# Fitting an antibody to a helix-turn-helix regulator

The starting design is an antibody Fv whose heavy and light chains both rest against a helix-turn-helix transcriptional regulator from Thermoactinomyces.

Target: MIKARKAKGLTQRELADMIGIRETSVSNWEVERSLPRLEVARAVSKVLGFSIEFLFFEEEPSDGHRTLS

Starting design: VH: EVQLVESGGGLVKPGGSLKLSCAASGFTSELLLMSWVRQSPEKRLEWVAEVEYDEDSKYYPDTLTGRFTISRDNAKNTLYLEMTSLRSEDTAMYYCASGNVERGYWGQGTLVTVSA VL: DIVMTQSPSSLAVSVGEKVTMSCRSSQSVQDSESGTNFLAWFQQKPGQSPKMLIYWASNRLSGVPDRFTGSGSGTDFTLTISSVQAEDLAVYYCKQNYKDPTFGGGTKLEIK

Predicted complex (target, then binder):
Amino acid sequence: MIKARKAKGLTQRELADMIGIRETSVSNWEVERSLPRLEVARAVSKVLGFSIEFLFFEEEPSDGHRTLS
Amino acid sequence: EVQLVESGGGLVKPGGSLKLSCAASGFTSELLLMSWVRQSPEKRLEWVAEVEYDEDSKYYPDTLTGRFTISRDNAKNTLYLEMTSLRSEDTAMYYCASGNVERGYWGQGTLVTVSA
Amino acid sequence: DIVMTQSPSSLAVSVGEKVTMSCRSSQSVQDSESGTNFLAWFQQKPGQSPKMLIYWASNRLSGVPDRFTGSGSGTDFTLTISSVQAEDLAVYYCKQNYKDPTFGGGTKLEIK
Repeated sequence: MIKARKAKGLTQRELADMIGIRETSVSNWEVERSLPRLEVARAVSKVLGFSIEFLFFEEEPSDGHRTLS
Repeated sequence: EVQLVESGGGLVKPGGSLKLSCAASGFTSELLLMSWVRQSPEKRLEWVAEVEYDEDSKYYPDTLTGRFTISRDNAKNTLYLEMTSLRSEDTAMYYCASGNVERGYWGQGTLVTVSA
Repeated sequence: DIVMTQSPSSLAVSVGEKVTMSCRSSQSVQDSESGTNFLAWFQQKPGQSPKMLIYWASNRLSGVPDRFTGSGSGTDFTLTISSVQAEDLAVYYCKQNYKDPTFGGGTKLEIK
């Protein structure tokens, strides 16, 4: 998630504001203290342009890499 | 579109309690962080509480901690504010608000009057 | 808490005139990493709930007329209406969300 956010040129605070959440939630996800619920993960995925799996699970499916589109 | 409708306001005596509701409809998947904001008779706006989509992460200003409790029920698309030990300075229009910097949503408000 | 101070508290102008109003914060609302100012402007018309006009100090929301301009940085912010219309009769609030959100006291705009 950190690489995807920085690739978009967003701070944690800016990302939080764009999706309508608290910055502390973004911070907790990036230090792996928690995972977002699906509805929130979809909002993050939409803003950052990467799949939920890439952002929060850091693993590819056995057949390759995918992104949200 | 997304609509927010508050209810539960009314006249209450000092020391009393009220529970406000905010019914959300439309594309409610956009309603991640939900908030209560109040407006005094003097037209001052004050953030009162907010809760995240997880239903557990709740935030209050230091001045109001202990008297007000925010909650939400995502299955019912409803936000609540439970107010106790009410004082005359709590008299205000209470708004439900949500959204993000690109799309903000506010209800019409529900009036709470605290008077002897 | 970050205290937001707005001036003037009220003003009256004729249609077509330029209006400028000020919002000052007791602490910077600018993120040092991005330079982004976490400052929004809201409009509240009589009998209505507040409506956001501008976010991040200068970004107009969709549907907001381009006569509304936000500017400023750090602790000093300005909302300008280049040519006031009758429908602009409202109270205007600034709000910061750099920390726990706080609002200014409002500027009431009246039309002569």

Numbering runs sequentially along each chain. The light chain covers target Arg13, Glu14 and Asp17, while the heavy chain follows target Asp17 through Arg22 and reaches Arg37, Glu39 and Val40. Heavy Glu50 and light Asp100 both form salt bridges with target Arg22.

All structures and outcomes here are computed, and none has been tested in the laboratory. Each mutant is compared with its parent, the best design so far.

## Around target Glu14 and Arg22

What does light Ser34Gly do?

Prediction: The mutant scores above the starting design and becomes the parent. Serine's hydrogen bond to target Glu14 disappears, and glycine only grazes target Thr11. However, light Asp31 now hydrogen-bonds to that threonine and meets target Arg13, so glycine's flexibility may let the loop settle better.

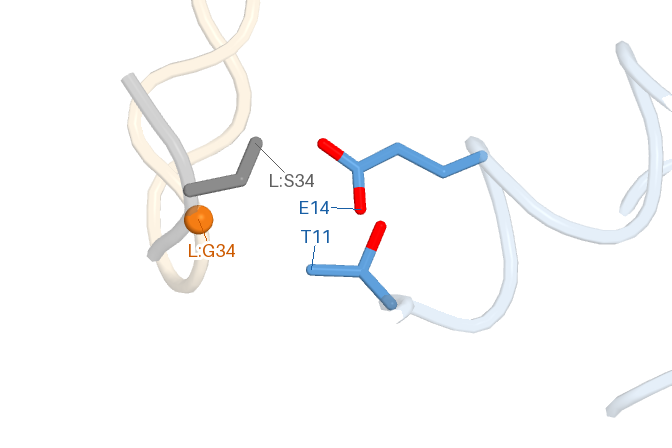
Light Ser34Gly near target Thr11 and Glu14, with the old side chain gray, the new orange and target residues blue. Only one of the repeated predictions is pictured each time, with dashes for its possible hydrogen bonds; a bond that most other predictions lack is treated as absent in the text.

How does heavy Leu33Tyr fare?

Prediction: The calculation strongly disfavors it. The backbone hydrogen bond to target Gly20 survives, but tyrosine leans on that glycine and gives up leucine's contacts with target Ile21 and Arg22. A flat ring apparently fits less well than a branched chain.

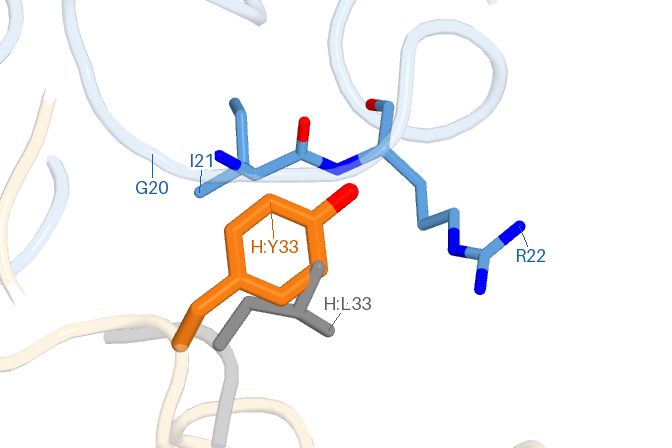
Heavy Leu33Tyr beside target Gly20, Ile21 and Arg22.

What follows from heavy Asn100Val?

Prediction: It scores far below the parent. Asparagine touches target Met18 and Ile19, whereas valine reaches only the latter. Heavy Leu33 also loses its packing against target Arg22, and light Trp56 against target Asp17, suggesting that branching near the backbone disturbs the wider fit.

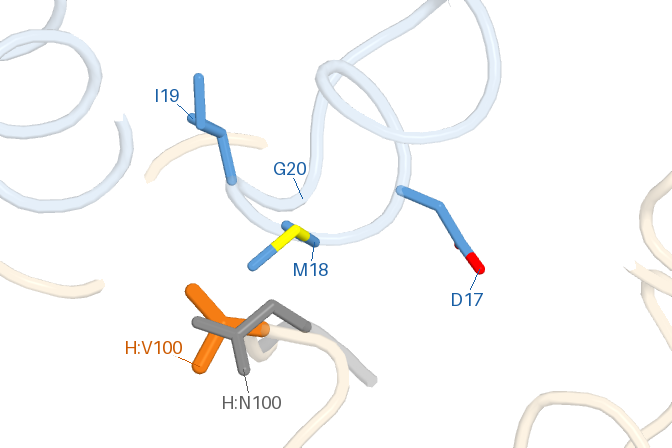
Heavy Asn100Val with target Asp17 through Gly20.

Does heavy Tyr59Phe change anything?

Prediction: It scores about level with the parent, which stays. Either ring lies against target Arg22, so the hydroxyl seems dispensable.

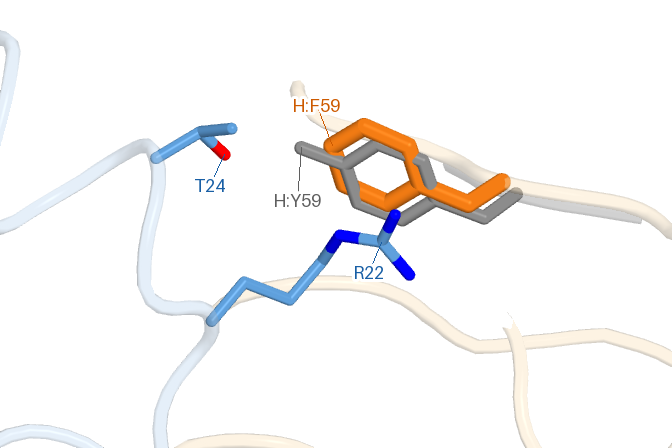
Heavy Tyr59Phe near target Arg22 and Thr24.

What about light Thr36Phe?

Prediction: This mutant is disfavored. Both residues touch and hydrogen-bond to target Glu14, though the bond now involves backbone. Light Asp31 ends up near that same acid, and heavy Val101 loses its backbone bond to target Asp17. The bulky ring may shift how the antibody sits.

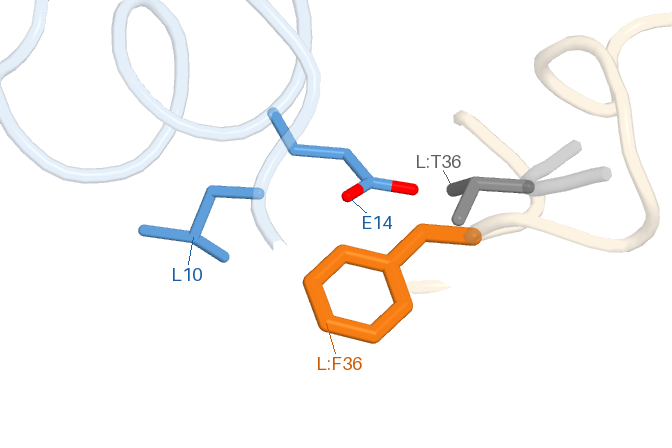
Light Thr36Phe beside target Leu10 and Glu14.

## Around target Ile21, Arg37 and Val40

How does heavy Leu32Val compare?

Prediction: It falls below the parent. Valine still touches target Ile21 and Val40, but neighboring heavy Leu33 loses contact with target Arg22. The shorter side chain may fill this hydrophobic patch less well.

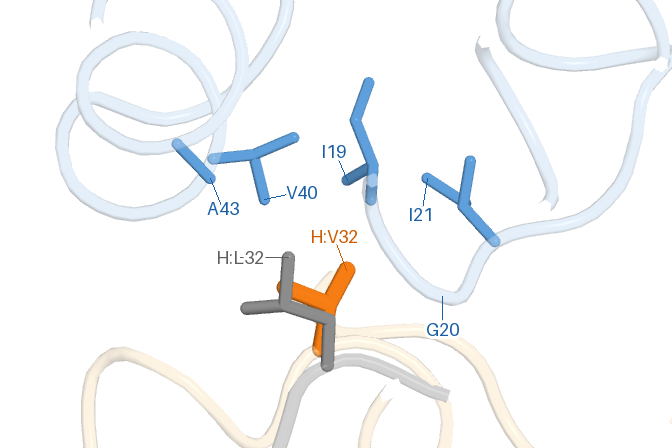
Heavy Leu32Val among target Ile19, Ile21, Val40 and Ala43.

What happens with heavy Leu33Trp/light Phe38Asn/light Asp100Trp?

Prediction: The combination scores far below the parent, and its placement on the target is uncertain. In the parent, these positions respectively contact target Gly20 through Arg22, cover target Arg13, Glu14 and Asp17, and pair with target Arg22. No single mutation can be blamed.

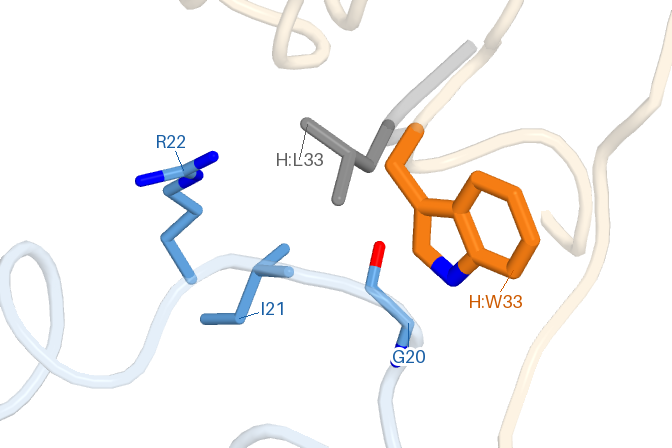
Heavy Leu33Trp, overlaid on the parent's pose, near target Gly20, Ile21 and Arg22.

Where does heavy Tyr53Phe land?

Prediction: It roughly ties with the parent and is not kept. The hydrogen bond to target Glu39 goes, while the ring rests against target Arg37, Glu39 and Val40. Packing appears to matter more than the hydroxyl.

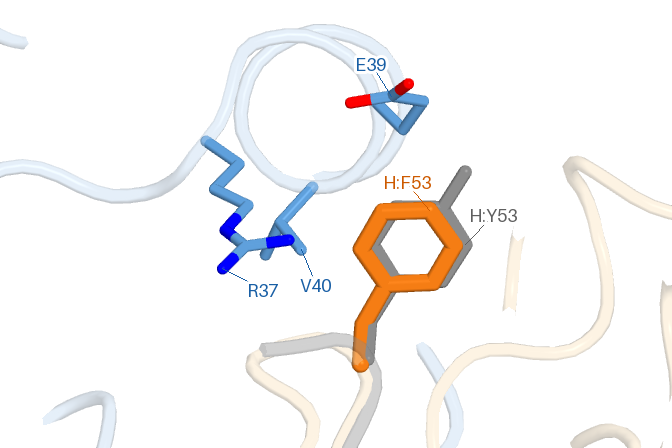
Heavy Tyr53Phe with target Arg37, Glu39 and Val40.

What does heavy Asp54Glu do?

Prediction: The calculation favors it, making it the new parent. Aspartate's backbone hydrogen bond with target Arg37 gives way to packing and a salt bridge, and heavy Glu55 pairs with the same arginine. The extra methylene probably brings the charge within reach.

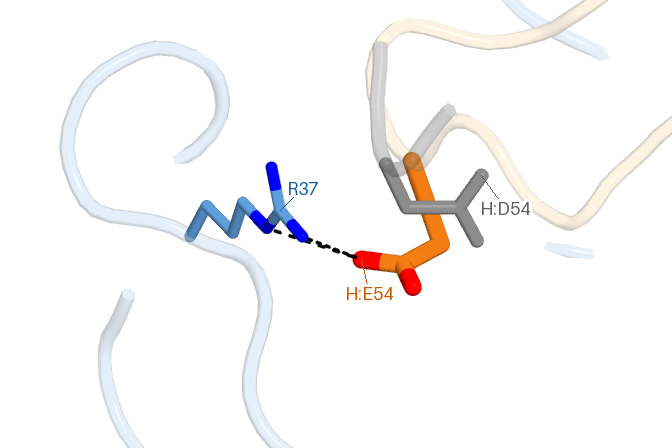
Heavy Asp54Glu beside target Arg37.

## Around target Met18 and Ile19

How does heavy Leu32Ile/Glu50Gly/Asn100Tyr fare?

Prediction: It is strongly disfavored, and no reliable pose emerges. The original residues touch target Ile21 and Val40, Arg22, and Met18, respectively. Glycine cannot preserve the salt bridge, but its effect is inseparable from the other mutations.

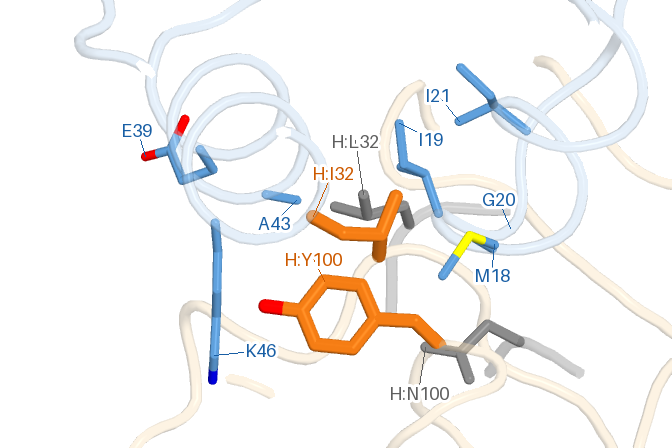
Heavy Leu32Ile/Asn100Tyr near target Met18, Ile19, Ile21 and Ala43.

And heavy Asn100Ile?

Prediction: It scores far below the parent. Where asparagine rests on target Met18, isoleucine only brushes it and target Asp17. Heavy Leu33 and light Trp56 lose the same contacts as with valine, reinforcing the idea that beta-branched side chains fit poorly here.

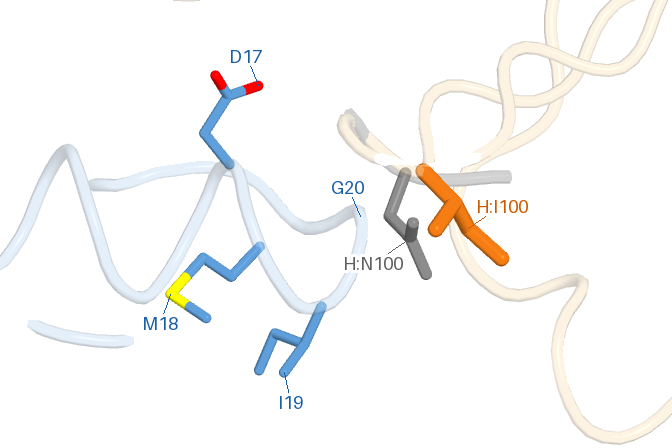
Heavy Asn100Ile with target Asp17 through Gly20.

What comes of heavy Leu32Phe/heavy Gly104Gln/light Phe38Asp?

Prediction: The mutant scores above the parent, and all three mutations carry forward. Heavy Phe32 keeps leucine's contacts with target Ile21 and Val40 and adds target Ile19, Glu39 and Ala43. Heavy position 104 makes no consistent target contact before or after.

Light Asp38 gives up the ring's packing on target Glu14 and Asp17 for a salt bridge with target Arg13. It also sits near the like charge of target Asp17, which loses its hydrogen bond to light Asn97. Elsewhere, light Asp31 and Glu33 gain salt bridges to target Arg13 and Arg5, respectively, and heavy Asn100 bonds to the backbone of target Met18. Fuller packing and charge pairing may both help, but neither is tested alone.

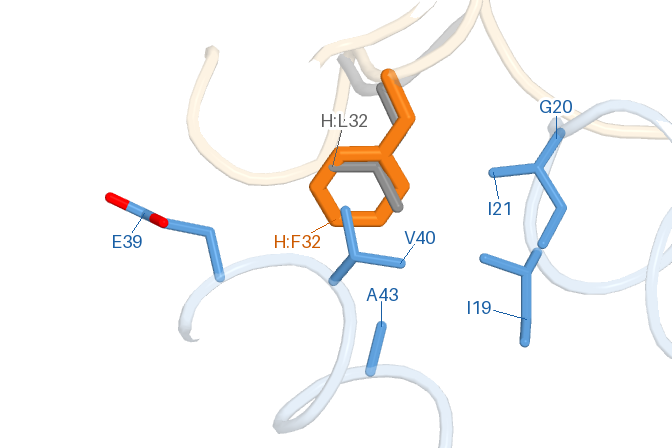
Heavy Leu32Phe among target Ile19, Ile21, Glu39, Val40 and Ala43.

## Around target Arg22 and Arg13

What does heavy Leu33Arg bring?

Prediction: The calculation disfavors it. Arginine keeps the backbone bond to target Gly20 and adds a hydrogen bond to the backbone of target Ile21. Like tyrosine, though, it loses leucine's packing against target Arg22, which may be the more valuable contact.

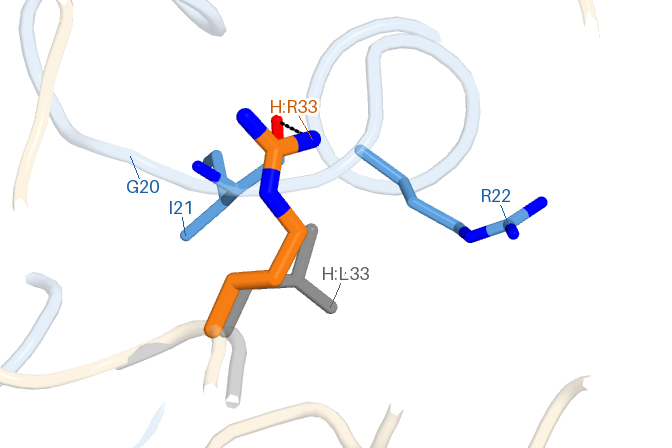
Heavy Leu33Arg beside target Gly20, Ile21 and Arg22.

How does heavy Glu50Lys compare?

Prediction: It scores below the parent. A salt bridge with target Arg22 becomes a meeting of positive charges, and light Asp100 loses its bridge too. New bonds to that arginine from heavy Glu52 and Tyr59 apparently cannot compensate.

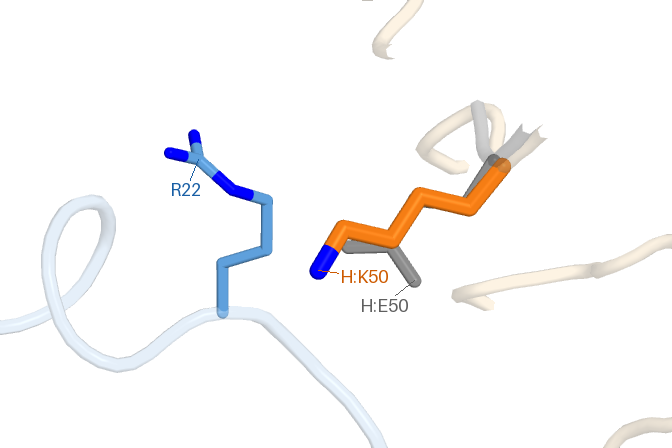
Heavy Glu50Lys beside target Arg22.

What about heavy Tyr59Asp/heavy Asn100Tyr/light Asp38Tyr?

Prediction: This combination is strongly disfavored. Heavy Asp59 trades packing on target Arg22 for a salt bridge. Heavy Tyr100 still touches target Met18 and Ile19 but loses asparagine's hydrogen bond. Light Tyr38 bonds to the backbone of target Glu14 while forfeiting the bridge to target Arg13. Heavy Tyr53 also lets go of target Glu39 and Val40, and the loss cannot be assigned to one mutation.

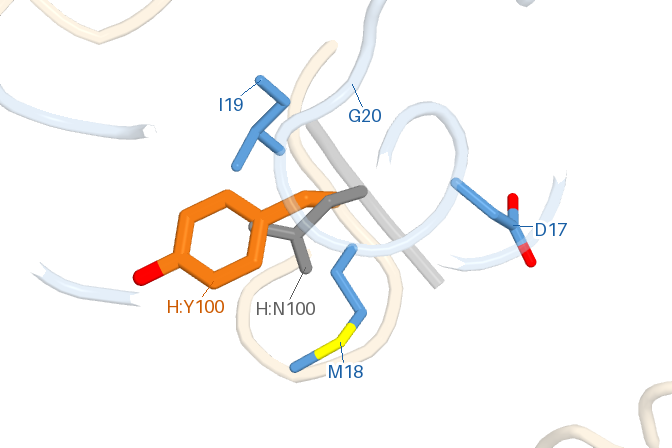
Heavy Asn100Tyr with target Asp17 through Gly20.

Where does light Asp31Glu land?

Prediction: It scores about the same, so the parent stays. Either acid pairs with target Arg13 and lies near target Glu23. Elsewhere the changes may cancel: heavy Glu54 gains a salt bridge to target Arg37, while light Asp100 loses one to target Arg22.

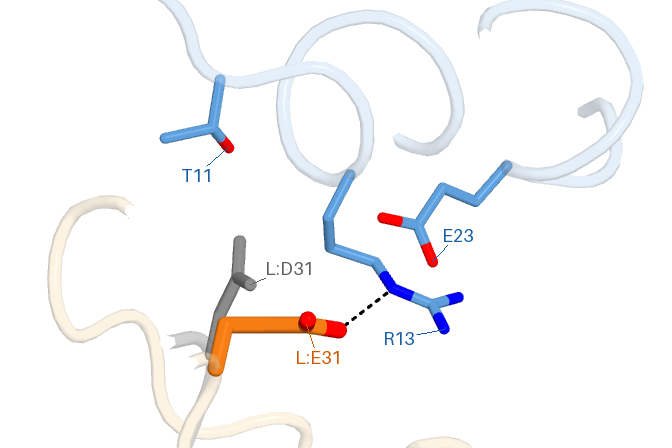
Light Asp31Glu near target Thr11, Arg13 and Glu23.

## The whole interface

The best design carries heavy Leu32Phe/Asp54Glu/Gly104Gln and light Ser34Gly/Phe38Asp. It scores far above the start, and its interface is predicted with moderate confidence.

Final design: VH: EVQLVESGGGLVKPGGSLKLSCAASGFTSELFLMSWVRQSPEKRLEWVAEVEYEEDSKYYPDTLTGRFTISRDNAKNTLYLEMTSLRSEDTAMYYCASGNVERQYWGQGTLVTVSA VL: DIVMTQSPSSLAVSVGEKVTMSCRSSQSVQDSEGGTNDLAWFQQKPGQSPKMLIYWASNRLSGVPDRFTGSGSGTDFTLTISSVQAEDLAVYYCKQNYKDPTFGGGTKLEIK

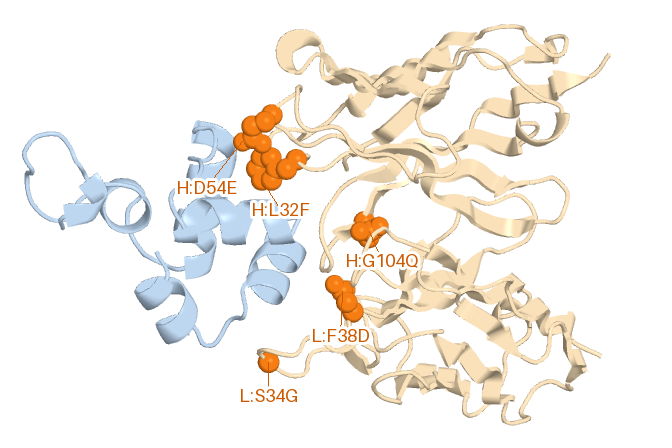
The final complex, with the target pale blue, the antibody pale orange and mutated side chains as orange spheres.

The predictions favor acids around the target's arginines: heavy Glu50 and light Asp100 at Arg22, light Asp31 and Asp38 at Arg13, and heavy Glu54 and Glu55 at Arg37. In the final model, heavy Glu55 supplies that last salt bridge while Glu54 packs.

They also favor a sizeable hydrophobic residue at heavy 32, against target Ile21 and Val40, although phenylalanine there, like light Asp38, succeeds in a combination and is never tested alone. Heavy Leu33 and Asn100 suit the target stretch from Met18 to Arg22, and light Gly34 and Thr36 suit the surface near target Thr11 and Glu14. Either tyrosine or phenylalanine serves at heavy 53 and 59.

The calculations argue against valine at heavy 32, tyrosine or arginine at heavy 33, lysine at heavy 50, valine or isoleucine at heavy 100, and phenylalanine at light 36.